Antibody substitutions at the surface of TusB

The antibody Fv covers a surface of Dictyoglomus TusB, a subunit of a sulfurtransferase complex, that runs from a charged helix across exposed strands to the neighboring loops. Every structure and every effect on binding described here is inferred by computation, and none has been measured.

Target sequence: MALIVIKKSPVENISKRMWEITKPGDVIILVQDGIFWAINEKSKEYLKDGVSVYTLKEDLEARGYREEDSIYSCIDYNGWVELIEKNELIIS

Starting Fv: VH: QVQLQQSGPGLVKPSQTLSLTCGISGDSISTDDEGWNWLRQSPSRGLEWLGRTFYFSRWRNDYAVSMKSRITINPDTSRNQFSLQLNSVTPEDTAVYYCARGRLKPPFHPGTEFDVWGRGTLVTVSS VL: QSVLTQPPSASGTPGQRVTISCSGSSSKVNLRFLNWYQQVPGKPPKLLIYYVSQRASGVSDRFSGSKSGTSASLAISGLQSEDEADYYCEAELYKAKSAVFGGGTKLTVL

This is the structural model for those sequences.
């Protein structure tokens, strides 16, 4: 089980490849420009079964969006710290 | 081997509080990767998830929206068990009540794959 | 009008392959975390399949799960009389911290 930190928008090939390496039980967190995955319904086409996705609230709001604009559940900075503490394998 | 053992009264009068307890053996209620759930099943409503308690950095609760005003689920770490209290019951609360373990999706939500179930307790709400 | 819709019944003969469907609104339920349970009368539900296609520990490989579009399917190959039971799909509500169940499918083995 891995934590996948996605920092780049959907237009970046590296960002798409990070979605592709996910496996059931893995967790994605969308931070920085990665939050643009959360406001585009087509991002659902990259989701694999059993993979959880979270959007960092602070980065979403910094780019002018509200929590309700995010397709995925939002967590705050404390939630991100908890994610990091609970996962031994982190892919960034 | 993890087992869940339910106890509590099978008959409750309308407007009173339904109280059930679920004991855990072969596992710890404080395990980070697990959630402790209550569900019920009736002919008219089918299977319904009611809520859960779980430990992730601190004790947390999630409740079904329809139940939030009436439900309380508490852990008891010293007895390795958890409880259900449902206030102001009506005959529509008549059901078989189950406790169940759910696996935790990292990091904040116990998963909804309920892999260990208690045997069930029929609770009838009748005057 | 439940959030997850299952046919109320299904049937097959021993040795056949039977599928049970479960459909839901993609705006309300997260089908990527869909689970399947078997319930024999008088017993609690038993987890068969989690995350659409992952078999629970100890579950026969005759049971398999899949998803296509807004619908998920449980397939039972080599149907046996012991497979006669109620089958439920279950999924997490999208963005919510809660679970919903389908109405159940009663499988009869002829």
């Amino acid at each position: 089980m891995a934590l996948i930190v996605i920092k780049k928008s959907p237009v970046e090939n590296i960002s798409k490849r990070m979605w592709e390496i996910t496996k059931p039980g893995d967790v994605i967190i969308l931070v920085q420009d990665g939050i643009f995955w959360a406001i585009n319904e087509k991002s659902k086409e990259y989701l694999k079964d059993g993979v959880s996705v979270y959007t960092l609230k602070e980065d979403l709001e910094a780019r002018g969006y509200r929590e309700e604009d995010s397709i995925y559940s939002c967590i705050d900075y404390n939630g991100w710290v908890e994610l990091i503490e609970k996962n031994e394998l982190i892919i960034s | 081997q993890v087992q869940l053992q339910q106890s509590g009264p099978g008959l409750v009068k309308p407007s009173q509080t339904l109280s059930l307890t679920c004991g855990i053996s072969g596992d710890s209620i404080s395990t980070d990767d697990e959630g402790w759930n209550w569900l019920r099943q009736s002919p008219s409503r089918g299977l319904e998830w009611l809520g859960r308690t779980f430990y992730f950095s601190r004790w947390r609760n999630d409740y079904a929206v329809s139940m939030k005003s009436r439900i309380t689920i508490n852990p008891d770490t010293s007895r390795n068990q958890f409880s259900l209290q449902l206030n102001s019951v009506t005959p529509e609360d008549t059901a078989v009540y189950y406790c169940a373990r759910g696996r935790l999706k990292p990091p904040f939500h116990p998963g909804t794959e309920f892999d260990v179930w208690g045997r069930g307790t029929l609770v009838t709400v009748s005057s | 009008q439940s959030v997850l819709t299952q046919p109320p019944s299904a049937s097959g003969t021993p040795g056949q392959r039977v599928t049970i469907s479960c459909s839901g609104s993609s705006s309300k339920v997260n089908l990527r975390f869909l689970n399947w349970y078997q319930q024999v009368p008088g017993k609690p539900p038993k987890l068969l399949i989690y995350y659409v296609s992952q078999r629970a520990s100890g579950v026969s490989d005759r049971f398999s799960g899949s998803k296509s579009g807004t619908s998920a399917s449980l397939a039972i190959s080599g149907l046996q009389s012991e497979d006669e039971a109620d089958y439920y799909c279950e999924a997490e509500l999208y963005k919510a911290k809660s679970a919903v169940f389908g109405g159940g499918t009663k499988l009869t083995v002829l």

Numbering is sequential along each chain and follows no antibody scheme. Binder residues are marked VH or VL, and unmarked residues belong to the target.

At the start, the heavy chain holds the helix and the adjoining strands. VH Asp32 forms a salt bridge with Lys86, VH Arg60 forms one with Glu82, and VH Phe56 lies against both helix residues. From CDR-H3, VH Pro106, Pro107 and Phe108 cover a largely nonpolar patch around Val27, Tyr54, Ile75 and Leu83. The light chain follows the stretch from Leu47 to Ser52, where VL Arg32 hydrogen-bonds to the backbone, VL Phe33 lies alongside, and VL Lys67 pairs with Asp49. In each round, a script makes substitutions in the best design so far, which we call the parent.

Round 1. VH P107N + VL S26P leaves predicted affinity about the same. VH Pro107 touches Tyr54 and Leu83, whereas the more polar asparagine keeps only Tyr54, and neighboring VH Phe108 slips off both residues. VL position 26 makes no persistent contact as serine or proline. The thinner packing carries no clear cost, which the contacts do not explain, and the starting design remains the parent.

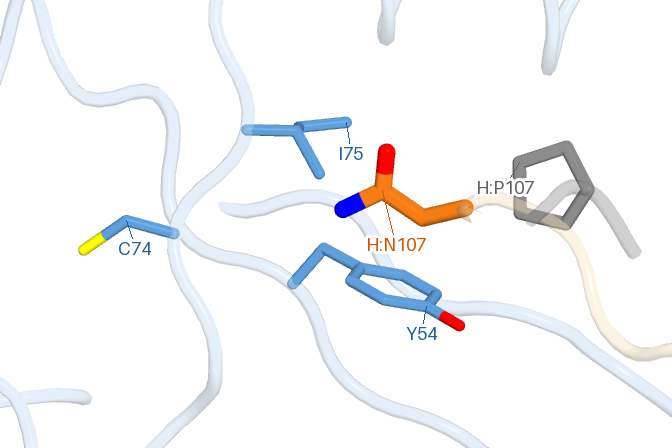
VH P107N near Tyr54, Cys74 and Ile75, with the old binder overlaid on the new pose, the old side chain in gray, the new one in orange and target residues in blue. Here and below, any dashes link polar atoms that lie close in one sampled model; the text goes by what most predictions agree on, which may be fewer bonds.

Round 2. With VH F56W + VH H109E, predicted affinity increases. Tryptophan at VH 56 still rests on Lys86 and now hydrogen-bonds to Glu82, using a donor that phenylalanine lacks. VH His109 only grazes Tyr54, but the glutamate lies against that ring and hydrogen-bonds to Ser73. Contact with Leu83 passes from VH Pro107 to VH Pro106. Both substitutions add polar bonding to packing, so either could account for the gain, and both are carried forward.

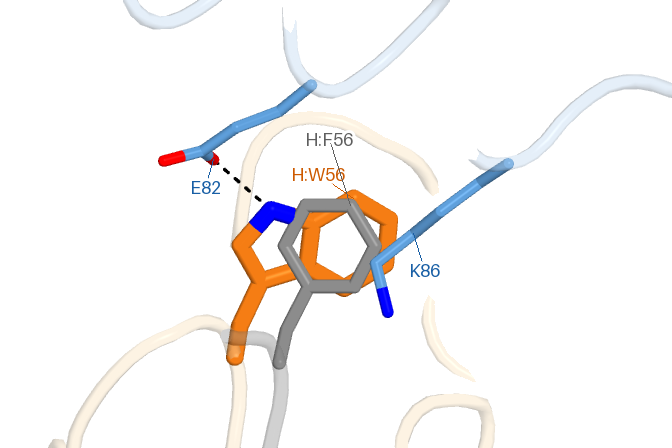
VH F56W beside Glu82 and Lys86.

Round 3. VH W56N + VL Y51K is predicted to be very harmful. In the parent, VH Trp56 lies on the helix at Glu82 and Lys86, while VL Tyr51 covers Pro24 and Gly50. The variant yields no reliable pose, so its contacts cannot be read. Removing a broad aromatic face from each chain plausibly costs too much packing, though we cannot say which loss matters more. The parent stays.

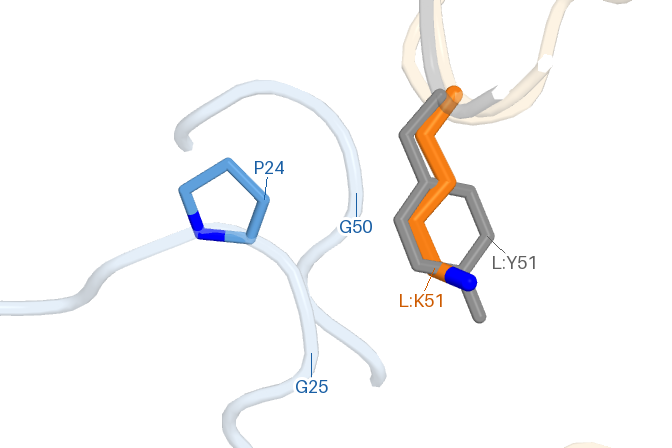
VL Y51K with Pro24, Gly25 and Gly50.

Round 4. VH P106S + VH E109Y is computed to be neutral. Serine at VH 106 touches and hydrogen-bonds to Tyr54, which the proline binds through its backbone, but gives up the proline's packing on Val27 and Leu83. Tyrosine at VH 109 preserves both the Tyr54 contact and the hydrogen bond to Ser73, suggesting that a negative charge is not essential there. Hydrogen bonds from VH Trp56 and VH Ser57 also rearrange along the helix. Neither substitution is kept.

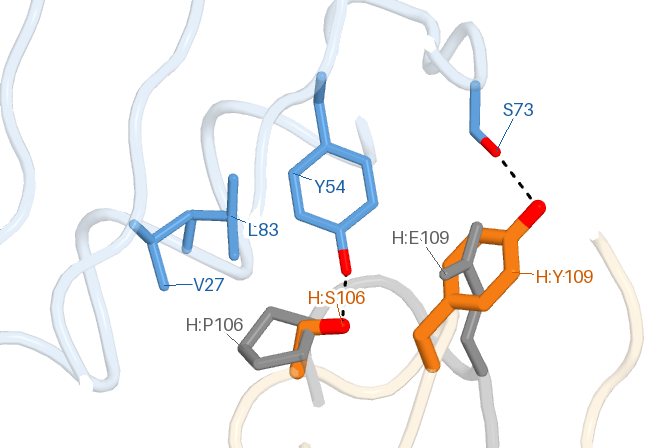
VH P106S + VH E109Y among Val27, Tyr54, Ser73 and Leu83.

Round 5. The pair VL R32V + VL F33L is predicted to be harmless, though no better than the parent. Valine at VL 32 loses the arginine's hydrogen bonds to the backbone of Lys48 and Val51, yet still lies along Leu47 to Asp49 and keeps the main-chain bond with Gly50. Leucine at VL 33 reaches only Gly50, where phenylalanine also covers Val51 and Ser52. Small gains elsewhere, including VL Ser27 bonding to Lys44, may compensate. This loop appears to accept smaller nonpolar partners, but the parent is retained.

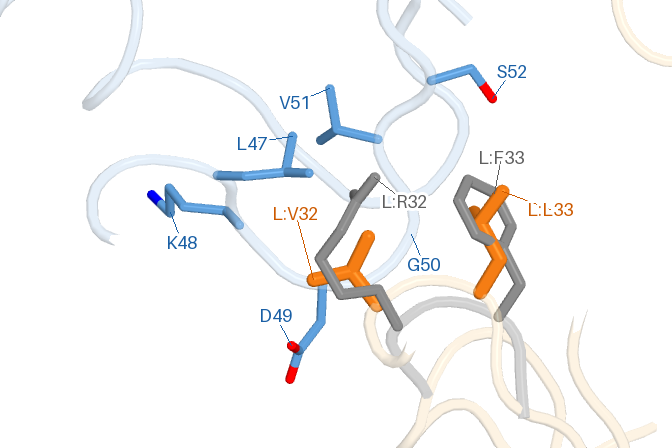
VL R32V + VL F33L along the stretch from Leu47 to Ser52.

Round 6. After VH P106E + VL F33Y, the modelled interaction gets much weaker. No dependable pose emerges to compare with the parent, where VH Pro106 sits on Val27 and Leu83 and VL Phe33 on Gly50 to Ser52. A carboxylate would be costly to bury between valine and leucine, which makes the glutamate a reasonable suspect. The added hydroxyl at VL 33 could also crowd its site, and both substitutions are dropped.

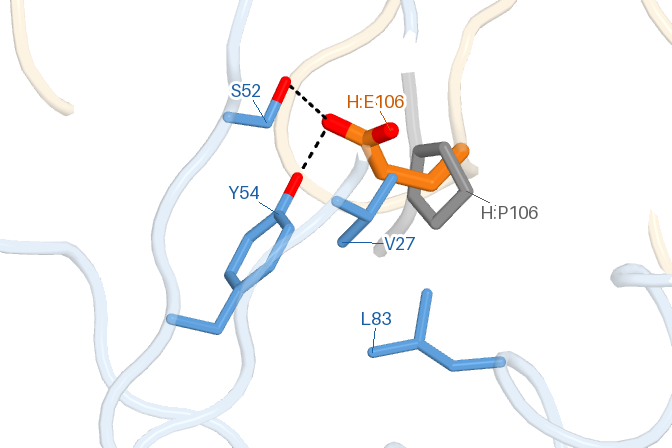
VH P106E with Val27, Ser52, Tyr54 and Leu83.

Round 7. Predicted affinity decreases with VH P107L + VL F33I. In this parent VH Pro107 rests on Tyr54 and Ile75, but the leucine finds no lasting contact, perhaps because the loop changes shape without the proline ring. Isoleucine at VL 33 keeps only Gly50, and VL Arg32 loses its bonds to the backbone of Lys48 and Val51. New contacts, including VH Lys105 with Ser52 and VH Pro106 with Met1, apparently fail to make up the difference. The parent is unchanged.

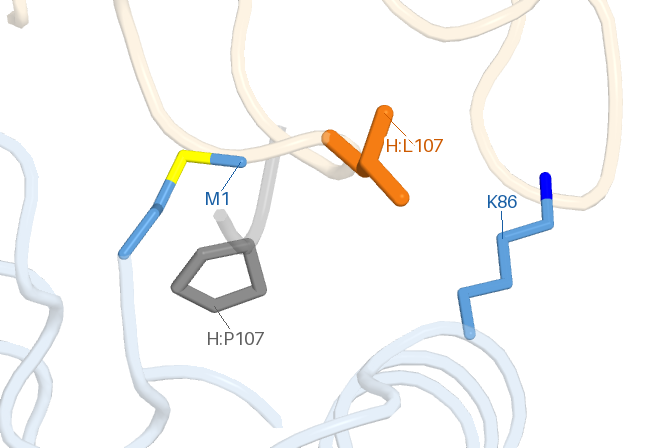
VH P107L with Met1 and Lys86, the old binder overlaid on the new pose.

Round 8. VH P106T, made alone, is predicted to be helpful. Threonine keeps the proline's packing on Val27 and Leu83, and it both touches and hydrogen-bonds to Tyr54. The likely advantage is that it offers a hydroxyl, as serine does in round 4, together with a methyl group for the nonpolar neighbors that serine leaves uncovered. VH Glu109 also gains a bond to Ser52, while VH Trp56 and VH Ser57 lose hydrogen bonds to Glu82. This design becomes the parent.

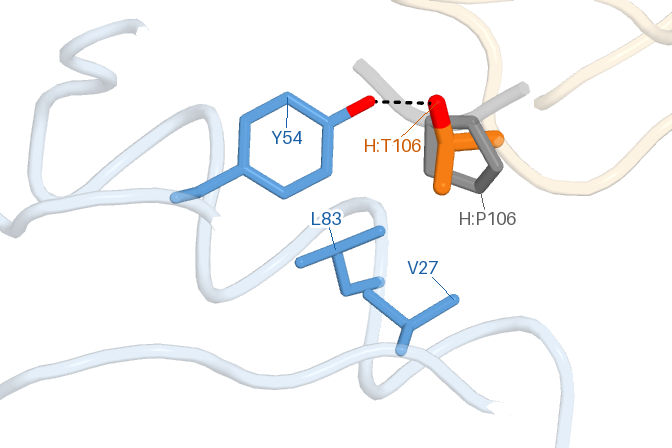
VH P106T among Val27, Tyr54 and Leu83.

Round 9. VH R60L + VL Y94G is computed to be unfavorable. Leucine cannot replace the salt bridge from VH Arg60 to Glu82 and makes no stable contact. VL Tyr94 only brushes Ile71 in this parent, so glycine removes little direct contact, though it may loosen CDR-L3. The bond from VH Glu109 to Ser52 disappears too. The lost charge pair is the most obvious explanation, but it is not tested alone, and the variant is set aside.

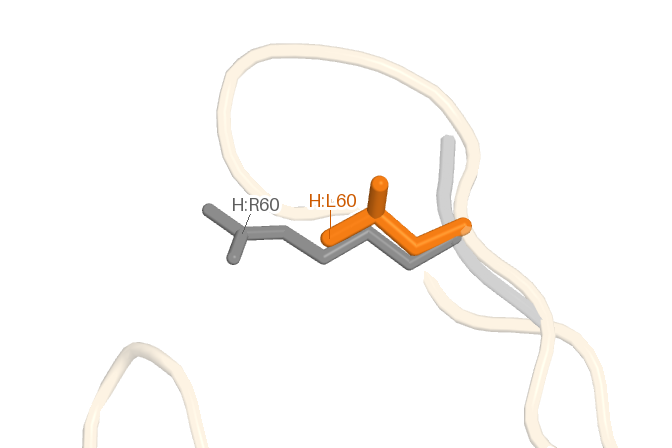
VH R60L, with the old binder overlaid on the new pose and no target residue near enough to draw.

Round 10. For VH K105Y + VL V52Y, predicted affinity decreases sharply. VH Lys105 lies only loosely near Met1, Val27 and Ser52, whereas the tyrosine settles on Met1 and Gly25. Tyrosine at VL 52 touches Asp49 just as valine does. CDR-L3 gains contacts around Ser70 and Tyr72, but VH Phe108 leaves Glu82, VH Glu109 leaves Ser52, and VL Gln54 leaves Pro24. The bulky rings may shift the Fv out of its preferred fit, although these changes hardly explain so large a drop. Neither is kept.

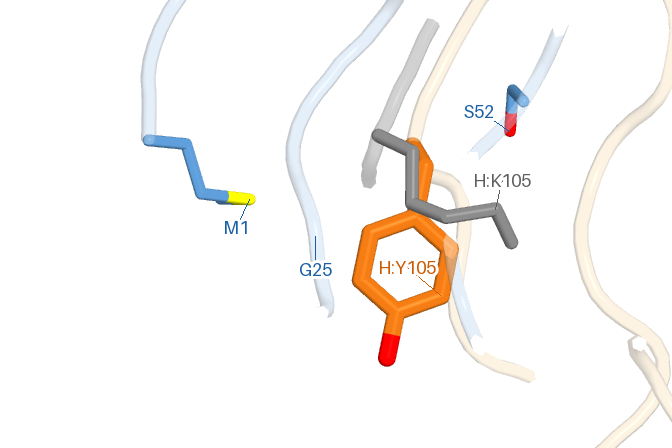
VH K105Y near Met1, Gly25 and Ser52.

Round 11. The modelled interaction gets weaker with VH P107T + VH F108V. Threonine at VH 107 gains a hydrogen bond to Glu82, which the proline scarcely reaches. VH Phe108, however, spans from Tyr54 and Ile75 to Gly79, Glu82 and Leu83 on the helix, and valine retains only Tyr54 and Ile75. An exposed hydrogen bond is probably poor payment for that packing, though losing the proline may also contribute. The parent stands.

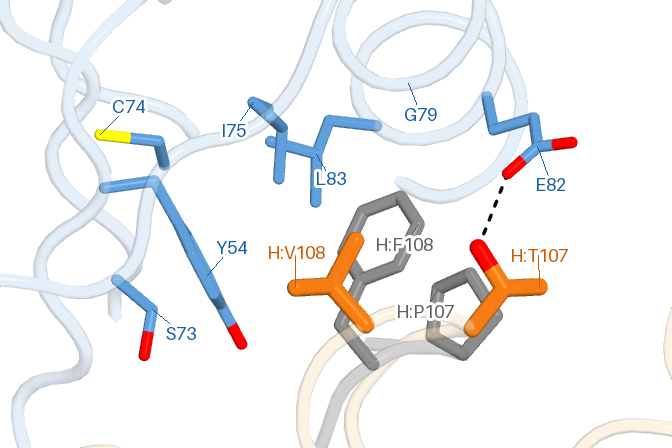
VH P107T + VH F108V with Tyr54, Ile75, Gly79, Glu82 and Leu83.

Round 12. VH L104G + VL F33I makes no appreciable difference to predicted affinity. Glycine at VH 104 loses the leucine's backbone hydrogen bond to Lys86, but VH Lys105 picks one up and VH Pro107 moves against that lysine. Isoleucine at VL 33 merely skims Gly50 to Ser52. VH Trp56 comes off Lys86 and the VH Arg60 salt bridge opens, so that bridge seems dispensable in some arrangements. Since VL F33I is tolerated here, the decrease in round 7 may owe more to VH P107L. The parent is kept.

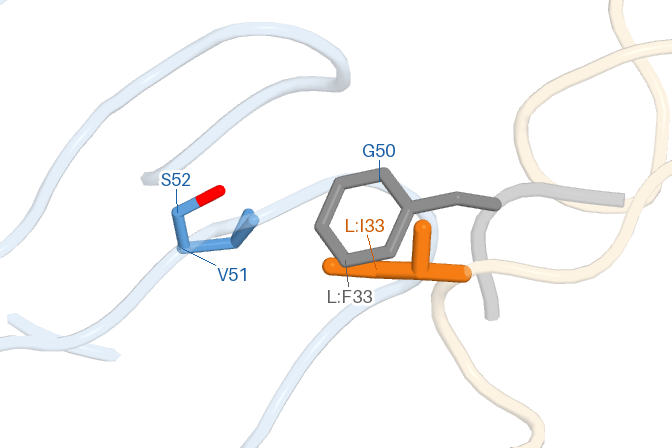
VL F33I beside Gly50, Val51 and Ser52.

Round 13. VH L104V + VL N30D is computed to be favorable. Valine at VH 104 gives up the backbone bond to Lys86 and has no persistent contact, and VL position 30 has none before or after. VH Trp56 gains packing on Leu83, while VH Phe108 loses Glu82 and VH Glu109 loses Ser52. The contacts do not account for the improvement, which might come from loop shape or longer-range electrostatics. Both substitutions pass into the new parent.

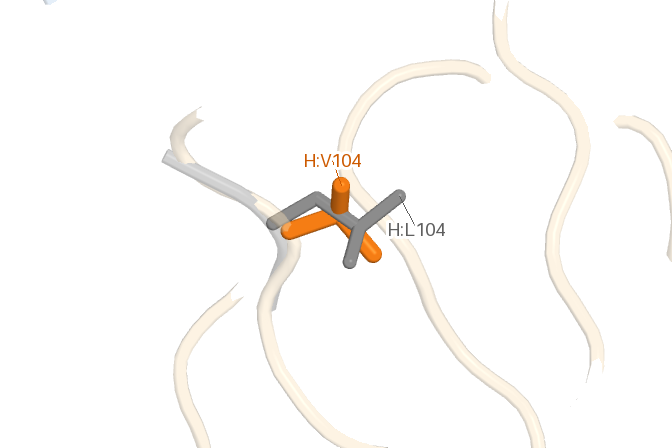
VH L104V, with no target residue close enough to be shown.

Round 14. On its own, VL Y51T is predicted to be harmful. The tyrosine ring lies over Pro24, Gly25 and Gly50, while the shorter threonine touches only Asp49. VL Gln54 also loses Pro24 and VH Trp56 loses Leu83, despite small gains at Glu82 and Ser70. Proline and glycines present a shallow surface that suits a flat ring, an interpretation consistent with the lysine variant in round 3. The tyrosine stays.

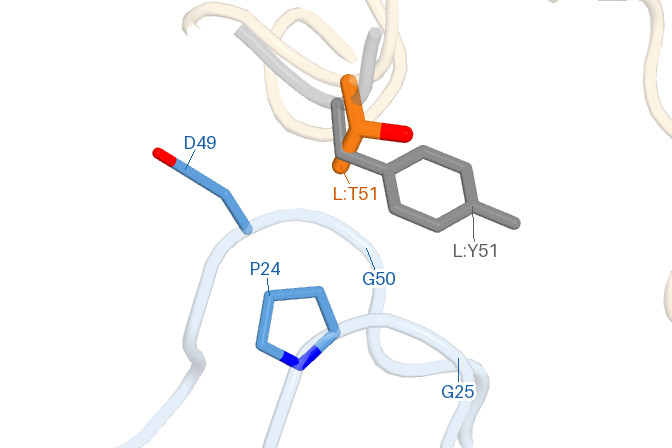
VL Y51T with Pro24, Gly25, Asp49 and Gly50.

Round 15. With VL R32E + VL Y94L, the modelled interaction becomes far weaker. Glutamate at VL 32 keeps the packing on Leu47 and Asp49 and the main-chain bond with Gly50, but loses the bonds to the backbone of Lys48 and Val51. Valine loses those too in round 5 without a net penalty, so the likelier problem is a negative charge beside Asp49 and the backbone carbonyls. Leucine at VL 94 drops the tyrosine's faint contacts with Ile71 to Ser73. A new salt bridge from VH Asp33 to Lys86 does not rescue the variant, and it is discarded.

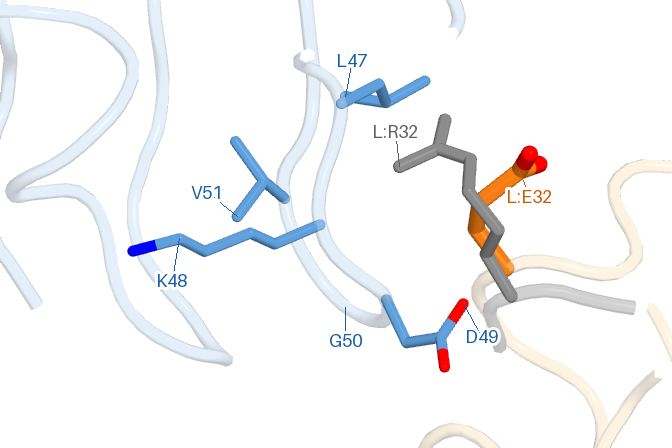
VL R32E along the stretch from Leu47 to Val51.

Round 16. VL Y94A is predicted to be harmless, with no gain over the parent. Alanine gives up the glancing contacts with Ile71, Tyr72 and Ser73, and the rest of the interface holds. The ring evidently contributes little here. That points toward VH R60L in round 9 and VL R32E in round 15 as the costly substitutions, although glycine and leucine at VL 94 could have effects of their own. The parent is retained.

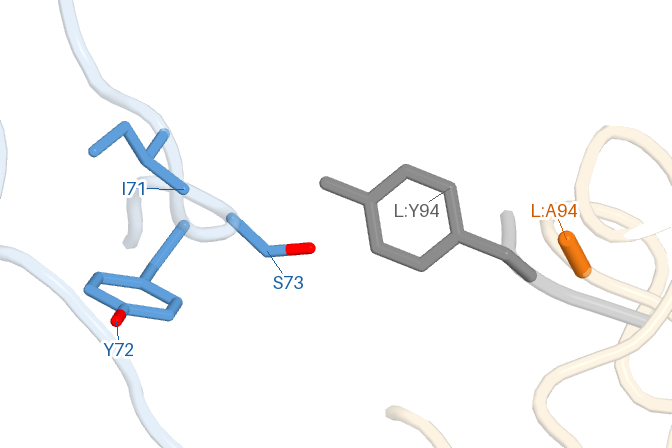
VL Y94A near Ile71, Tyr72 and Ser73.

The best design overall comes from round 13 and carries VH F56W + VH L104V + VH P106T + VH H109E + VL N30D. Its interface is modelled with confidence, and its predicted affinity is far higher than that of the starting Fv.

Final Fv: VH: QVQLQQSGPGLVKPSQTLSLTCGISGDSISTDDEGWNWLRQSPSRGLEWLGRTFYWSRWRNDYAVSMKSRITINPDTSRNQFSLQLNSVTPEDTAVYYCARGRVKTPFEPGTEFDVWGRGTLVTVSS VL: QSVLTQPPSASGTPGQRVTISCSGSSSKVDLRFLNWYQQVPGKPPKLLIYYVSQRASGVSDRFSGSKSGTSASLAISGLQSEDEADYYCEAELYKAKSAVFGGGTKLTVL

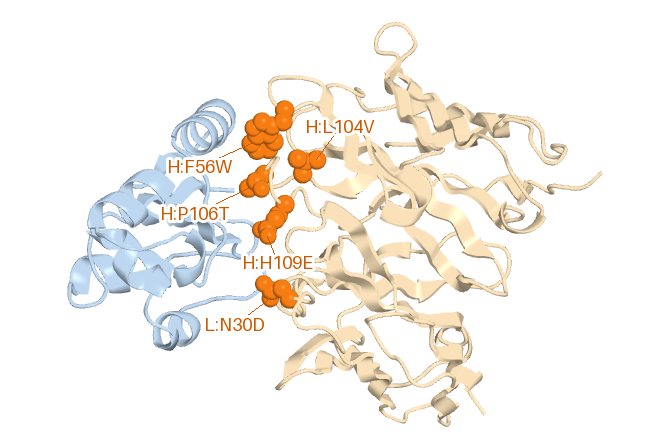
The final complex, with TusB in pale blue, the Fv in pale orange and the side chains that differ from the start as orange spheres.

On the target's helix, the predictions favor a large aromatic residue flanked by complementary polar groups. VH Trp56 covers Glu82, Leu83 and Lys86, while VH Asp32 pairs with Lys86, VH Arg60 with Glu82, and VH Ser57 hydrogen-bonds to Glu85. Around Tyr54, they favor packing combined with hydrogen bonding. The clearest case is threonine at VH 106, supported by phenylalanine reaching to the helix from VH 108 and a hydrogen-bonding residue, glutamate or perhaps tyrosine, at VH 109.

On the light-chain side, the models prefer the ring of VL Tyr51 over Pro24 and the nearby glycines, arginine or a nonpolar residue at VL 32, and a nonpolar residue at VL 33, with VL Lys67 paired to Asp49. VL 94 needs little side chain. Shrinking VL Tyr51 is the best-supported change to avoid. Paired substitutions also argue, less directly, against acidic residues at VH 106 or VL 32, smaller side chains at VH 56 or VH 108, leucine at VH 60 or VH 107, and added rings at VH 105 and VL 52 together.